# Variants of a minibinder against bacterial adenylyl-sulfate kinase

Target, bacterial adenylyl-sulfate kinase: MQQKGKLIWVTGLSGSGKTTIGKAVYEKLKKKYDNTVFLDGDIFREVLGNDLGHTPKDRLENAKRIHKMCKFLISQDINVVCATMSLYKEIHDLNRKEIEEYFEIFIECTIEELIKRDQKGLYSKALKGQRDDVVGVNLPYDRPHNCELIIENSENNHLNEKVEQILNLIGEK

Starting binder: SVIEDLARANEKGKAAGDEYRTQLLVDLLEQIVDDIAKADPSTAESKRNFAMFQQTLSEARVVRDRLRQ

Predicted complex (target, then binder):
Amino acid sequence: MQQKGKLIWVTGLSGSGKTTIGKAVYEKLKKKYDNTVFLDGDIFREVLGNDLGHTPKDRLENAKRIHKMCKFLISQDINVVCATMSLYKEIHDLNRKEIEEYFEIFIECTIEELIKRDQKGLYSKALKGQRDDVVGVNLPYDRPHNCELIIENSENNHLNEKVEQILNLIGEK
Amino acid sequence: SVIEDLARANEKGKAAGDEYRTQLLVDLLEQIVDDIAKADPSTAESKRNFAMFQQTLSEARVVRDRLRQ
Repeated sequence: MQQKGKLIWVTGLSGSGKTTIGKAVYEKLKKKYDNTVFLDGDIFREVLGNDLGHTPKDRLENAKRIHKMCKFLISQDINVVCATMSLYKEIHDLNRKEIEEYFEIFIECTIEELIKRDQKGLYSKALKGQRDDVVGVNLPYDRPHNCELIIENSENNHLNEKVEQILNLIGEK
Repeated sequence: SVIEDLARANEKGKAAGDEYRTQLLVDLLEQIVDDIAKADPSTAESKRNFAMFQQTLSEARVVRDRLRQ
């Protein structure tokens, strides 16, 4: 019987806390399973040379690259915790269709809190008209309606409880 | 293929003299190679994939080391 890895897809808008929560899930999972990878969508862009911009077309292409990488790793019996914005129904549907053990987690954060956090200055620049490519301000996204778990993260606390919800979802206490 | 994308990324980092990007690639490849080894590749396909990742990691380490000098 061929073992296949789990894909734990931790998605949300910039500044939602998806990377922090995803990294913590990864660290707990890695202690039990050596064959576990953490994939950060922004780091992956950098590895591939930042050749894609932030237009809707480029963001979708970037999400397809992330899907392809995750699917490959899963096929090698490697667990993947992926922290990515990639808020596209097409990509979520593709993950769900092609990956047997796929767990989609949406990290939700109010727009007011995202603006307050202002990760990388993105929201303030968009509100000042200095950028026009910020998802959730200038660009729409596909809010996940069929995800396995929604974690409300407008209060940046209770990290352990949020991580445990994900671990319980995937059967890893 | 994923490995072809990563090999191409290594070539781009080398051409640009981009040590930071090349170190990120090495970090990713080290994680992948280590995890594939622990999953114990047993099929001809998985062994071939493993060898390709090992080759790309070796090449990326050479690029990184050159750029640090």

All complexes were modelled, so structures and binding outcomes alike are predictions rather than measurements.

## 1. F to L at position 53

With F to L at position 53, the variant was predicted to bind far more strongly than the starting design. Both side chains reached from helix 3 to target F72, but binder I3, I36 and A39 now also met target F72, Q76 and D77, respectively. The smaller leucine may have let the helices settle more closely. This variant became the reference.

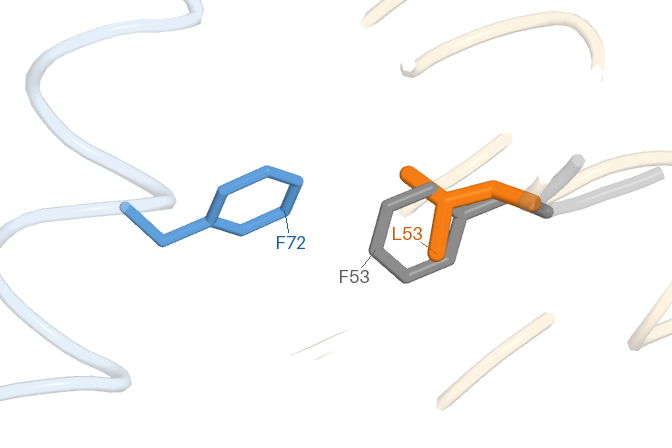
F to L at position 53, with the old side chain gray, the new one orange and target F72 blue. The close-ups each come from a single predicted structure, whose polar contacts are dashed; the description keeps to bonds found in a majority of the models.

## 2. I to P at position 3

Changing I to P at position 3 made the modelled binder stick more tightly. Proline, which often suits the first turn of a helix, kept isoleucine's contact with target F72. Binder L6 replaced A9 against target L48, while binder K12 lost its salt bridge to target D51 and binder R21 left target G49. Helix 1 had apparently shifted, and the change was carried forward.

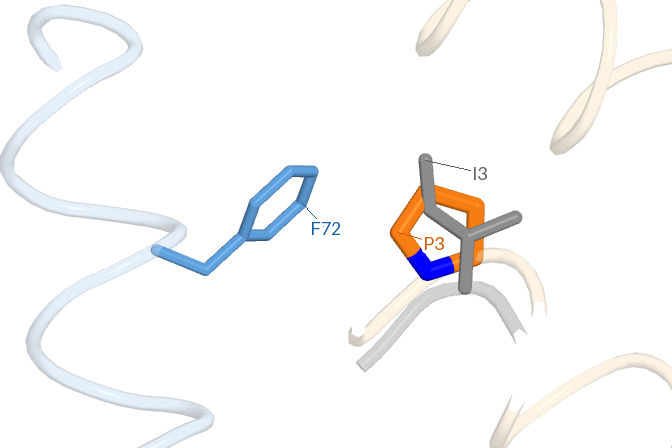
I to P at position 3, beside target F72.

## 3. D to P at position 35

The predicted outcome of D to P at position 35 was no real change in binding. Proline stayed against target N35 and I78 but gave up the salt bridge to K30, the hydrogen bond to the T36 backbone and the contact with V37. Those interactions seemed to offer little net benefit. The reference kept aspartate.

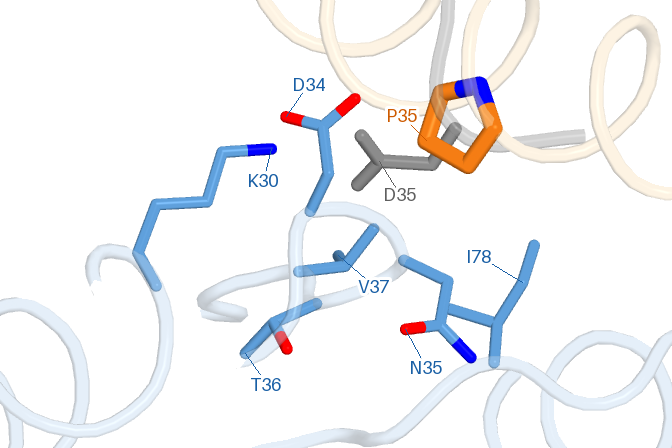
D to P at position 35, with target K30, N35, T36, V37 and I78.

## 4. L to V at position 25 and L to P at position 28

The variant combining L to V at position 25 and L to P at position 28 was predicted to bind far more weakly than the reference. Binder L25 had rested on target V47, and binder L28 had grazed target L39. The variant could not be placed reliably. Proline may have disrupted the middle of helix 2, but the changes were not separated, and neither was kept.

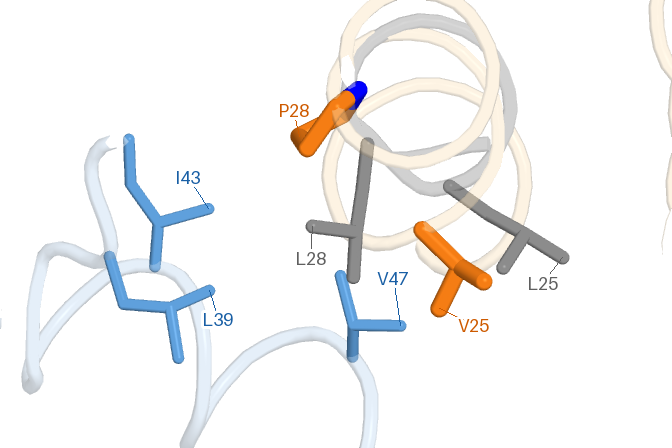
L to V at position 25 and L to P at position 28, overlaid on the reference pose with target L39, I43 and V47.

## 5. L to K at position 6

Changing L to K at position 6 greatly loosened the binder's predicted hold. Leucine had lain against target L48 and M69, and with lysine no dependable binding arrangement emerged. Burying a charge against these nonpolar side chains was probably too costly, and leucine stayed.

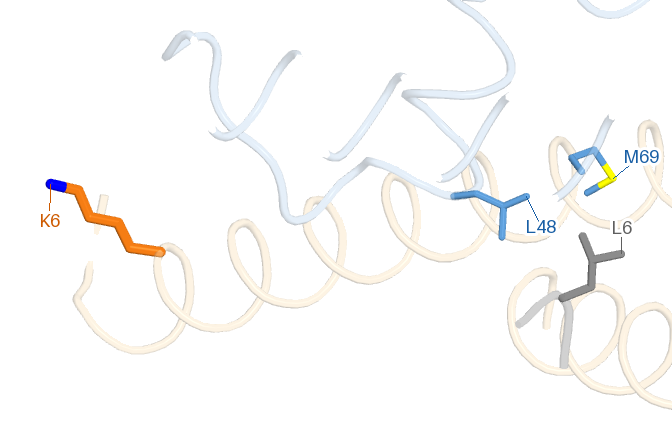
L to K at position 6, overlaid on the reference pose with target L48 and M69.

## 6. P to F at position 3

The result of P to F at position 3 was a large loss of predicted binding. Phenylalanine still touched target F72, but the contact shifts that had accompanied proline were reversed, and binder Q31 lost its hydrogen bond to the target F38 backbone. The bulkier ring plausibly altered how the binder sat. Proline was retained.

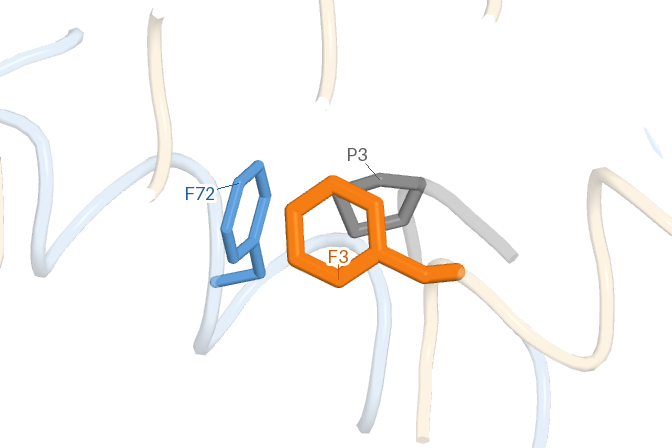
P to F at position 3, beside target F72.

## 7. A to Y at position 9 and A to Q at position 39

With A to Y at position 9 and A to Q at position 39, computed binding was much weaker than for the reference. Both alanines had only brushed the target. Tyrosine leaned on target L48 and hydrogen-bonded to its backbone and to target R65, while glutamine met target N35. These added contacts did not explain the loss, and neither change could be singled out. Both were dropped.

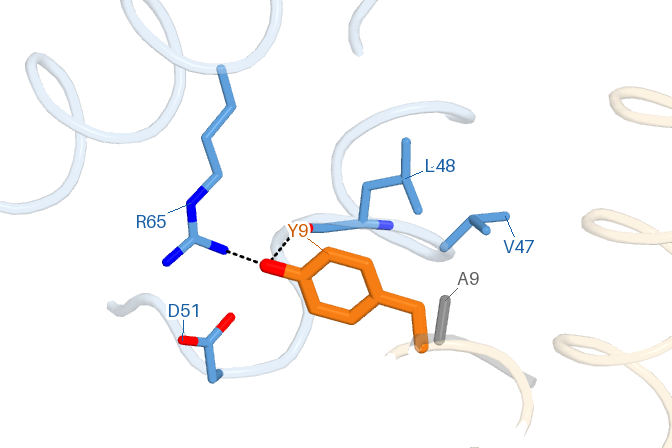
A to Y at position 9, with target V47, L48, D51 and R65.

## 8. P to E at position 3

Changing P to E at position 3 was predicted to make the binder stick far less tightly. Proline had sat against target F72, whereas the glutamate variant had no trustworthy placement. Taken with isoleucine and phenylalanine, this suggested a preference for a compact, nonpolar residue. The reference stood.

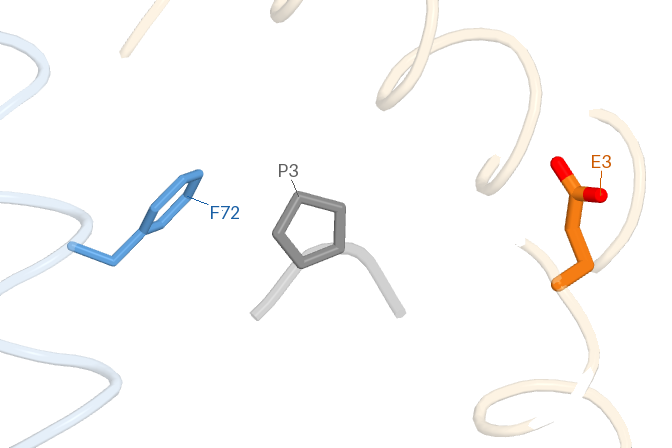
P to E at position 3, overlaid on the reference pose with target F72.

## 9. G to F at position 13 and D to A at position 35

Together, G to F at position 13 and D to A at position 35 brought a gain in predicted binding. Glycine had made no lasting contact, whereas phenylalanine covered target V47. Alanine kept target N35 and I78 but lost K30, T36 and V37. Binder K12 also gained a hydrogen bond to target N50, and binder R21 gained a salt bridge and backbone hydrogen bond with target E46.

The new nonpolar packing was a plausible cause, although both replacements also favor helix formation and neither was tested alone. The pair entered the reference.

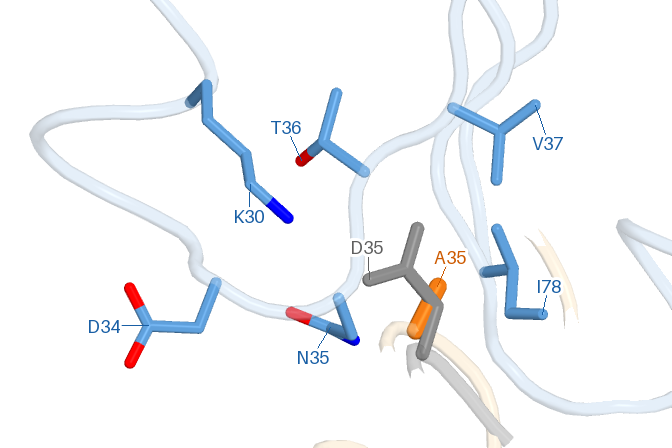
D to A at position 35, with target K30, N35, T36, V37 and I78.

## 10. Y to A at position 20

With Y to A at position 20, the variant was expected to bind about as strongly as the reference. Tyrosine had rested against target E46 and alanine made no steady contact, so that packing appeared dispensable. The change was not kept.

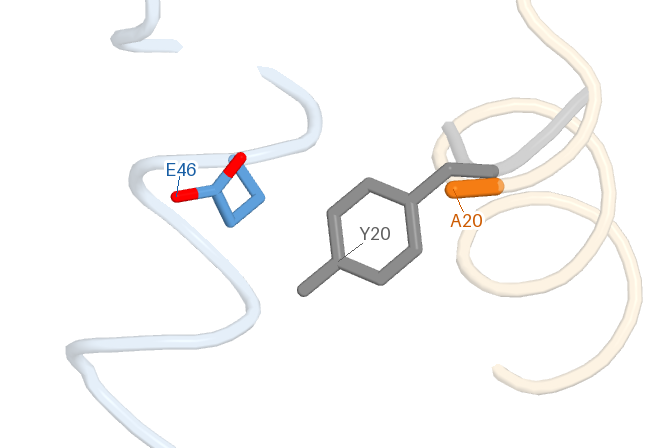
Y to A at position 20, beside target E46.

## 11. T to I at position 22

Changing T to I at position 22 left the modelled binder sticking much as before. Neither side chain consistently engaged the target from this part of helix 2, and threonine remained.

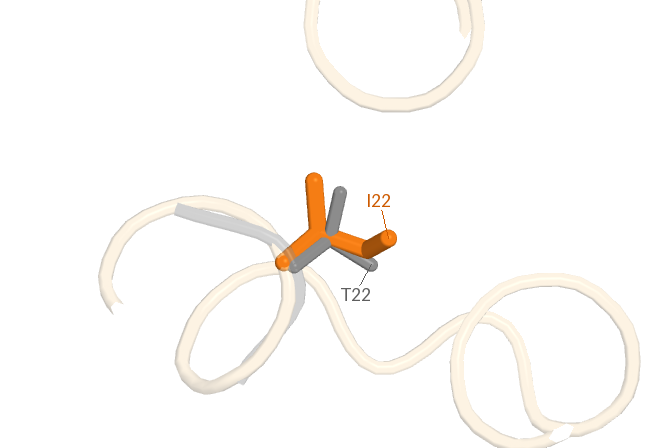
T to I at position 22, with no target residue close enough to show.

## 12. N to F at position 49

The computed outcome of N to F at position 49 was essentially unchanged binding. Both residues lay against target F72, and pairing it with another aromatic ring apparently added little. Asparagine stayed.

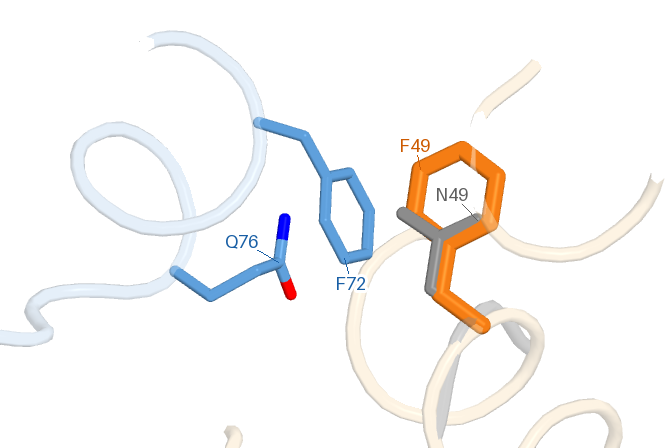
N to F at position 49, with target F72 and Q76.

## 13. F to Y at position 13

The variant with F to Y at position 13 roughly matched the reference in predicted binding. Tyrosine still covered target V47 and added hydrogen bonds to target N50 and the backbone of E46 and V47. These may only have repaid the cost of taking the hydroxyl out of water. Phenylalanine was retained.

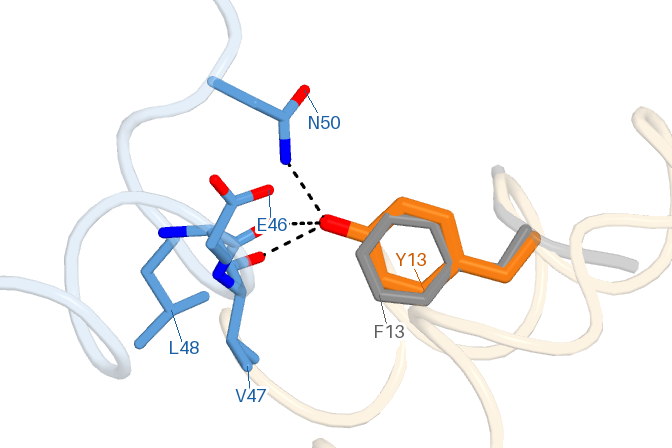
F to Y at position 13, with target E46, V47, L48 and N50.

## 14. T to I at position 56

Changing T to I at position 56 left the predicted grip about the same. Neither residue made a persistent target contact from helix 3, and a new contact between binder N49 and target Q76 brought no evident benefit. The reference was unchanged.

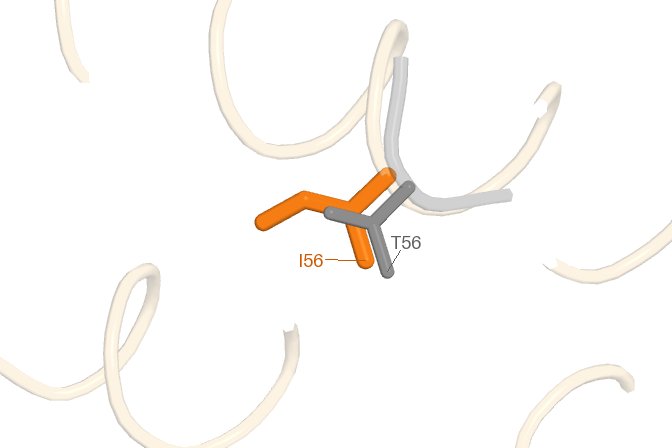
T to I at position 56, with no target residue near enough to draw.

## 15. K to H at position 12

The result of K to H at position 12 was no appreciable shift in computed binding. Histidine lost lysine's hydrogen bond to target N50 and found no stable substitute, suggesting that this bond contributed little. Lysine stayed.

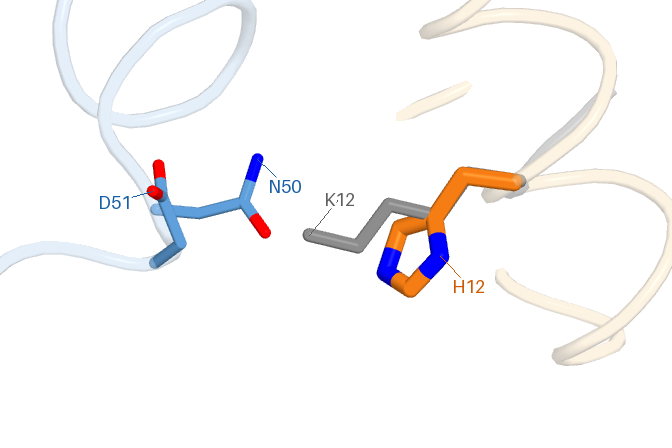
K to H at position 12, with target N50 and D51.

## 16. A to V at position 9 and I to M at position 36

With A to V at position 9 and I to M at position 36, predicted binding was on a par with the reference. Valine pressed on target L48, which alanine had only skimmed, and methionine preserved isoleucine's contacts with target Q76 and I78. These modest nonpolar replacements were tolerated together but not carried forward.

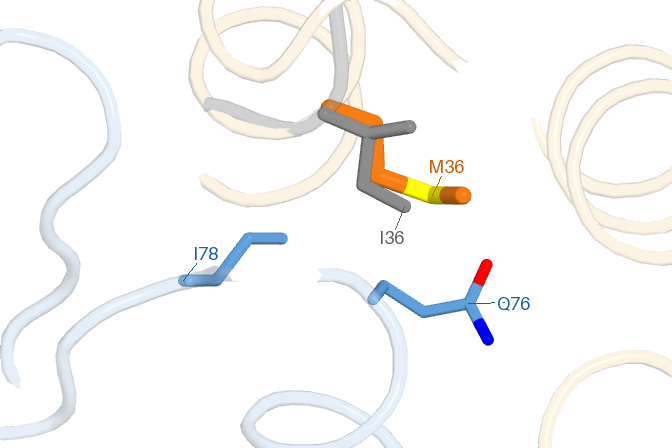
I to M at position 36, with target Q76 and I78.

## 17. F to I at position 13

After F to I at position 13, the binder was expected to stick about as tightly as before. Isoleucine maintained the contact with target V47, while binder R21 settled against target E46 and binder K12 lost its bond to target N50. An aromatic ring seemed unnecessary here, though the reference kept phenylalanine.

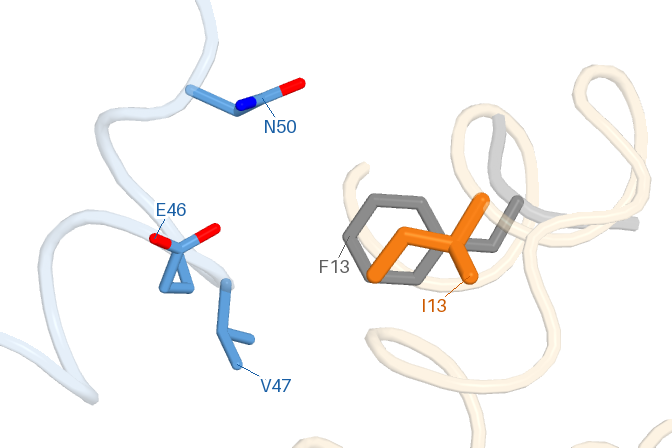
F to I at position 13, with target E46, V47 and N50.

## What the target favored

Variant 9 was the best design overall, predicted to bind far more strongly than the start. It carried I to P at position 3, G to F at position 13, D to A at position 35 and F to L at position 53.

Final binder: SVPEDLARANEKFKAAGDEYRTQLLVDLLEQIVDAIAKADPSTAESKRNFAMLQQTLSEARVVRDRLRQ

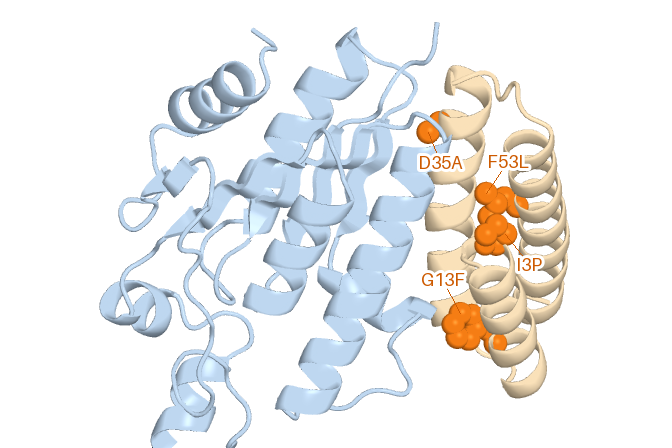
The final complex, with the target pale blue, the binder pale orange and the changed side chains as orange spheres.

The predictions favored well-fitted nonpolar side chains over the target's helices. Binder V2, P3 and L53 gathered around target F72, with proline preferred at position 3 and leucine preferred to phenylalanine at 53. Binder L6 covered target L48 and M69. Binder L25 and F13 covered target V47, and tyrosine or isoleucine served about equally at 13.

Along helix 2, binder R21 paired with target E46, binder Q31 bonded to the target F38 backbone, and binder I32 met target L73, although none of these was varied. Binder positions 35 and 36 lay against target I78 and needed no charge.

The predictions disfavored glutamate or phenylalanine at binder position 3 and lysine at 6, as well as V25 combined with P28 and Y9 combined with Q39. Extra hydrogen bonds were no assurance of tighter predicted binding, and nonpolar replacements away from the interface made no real difference.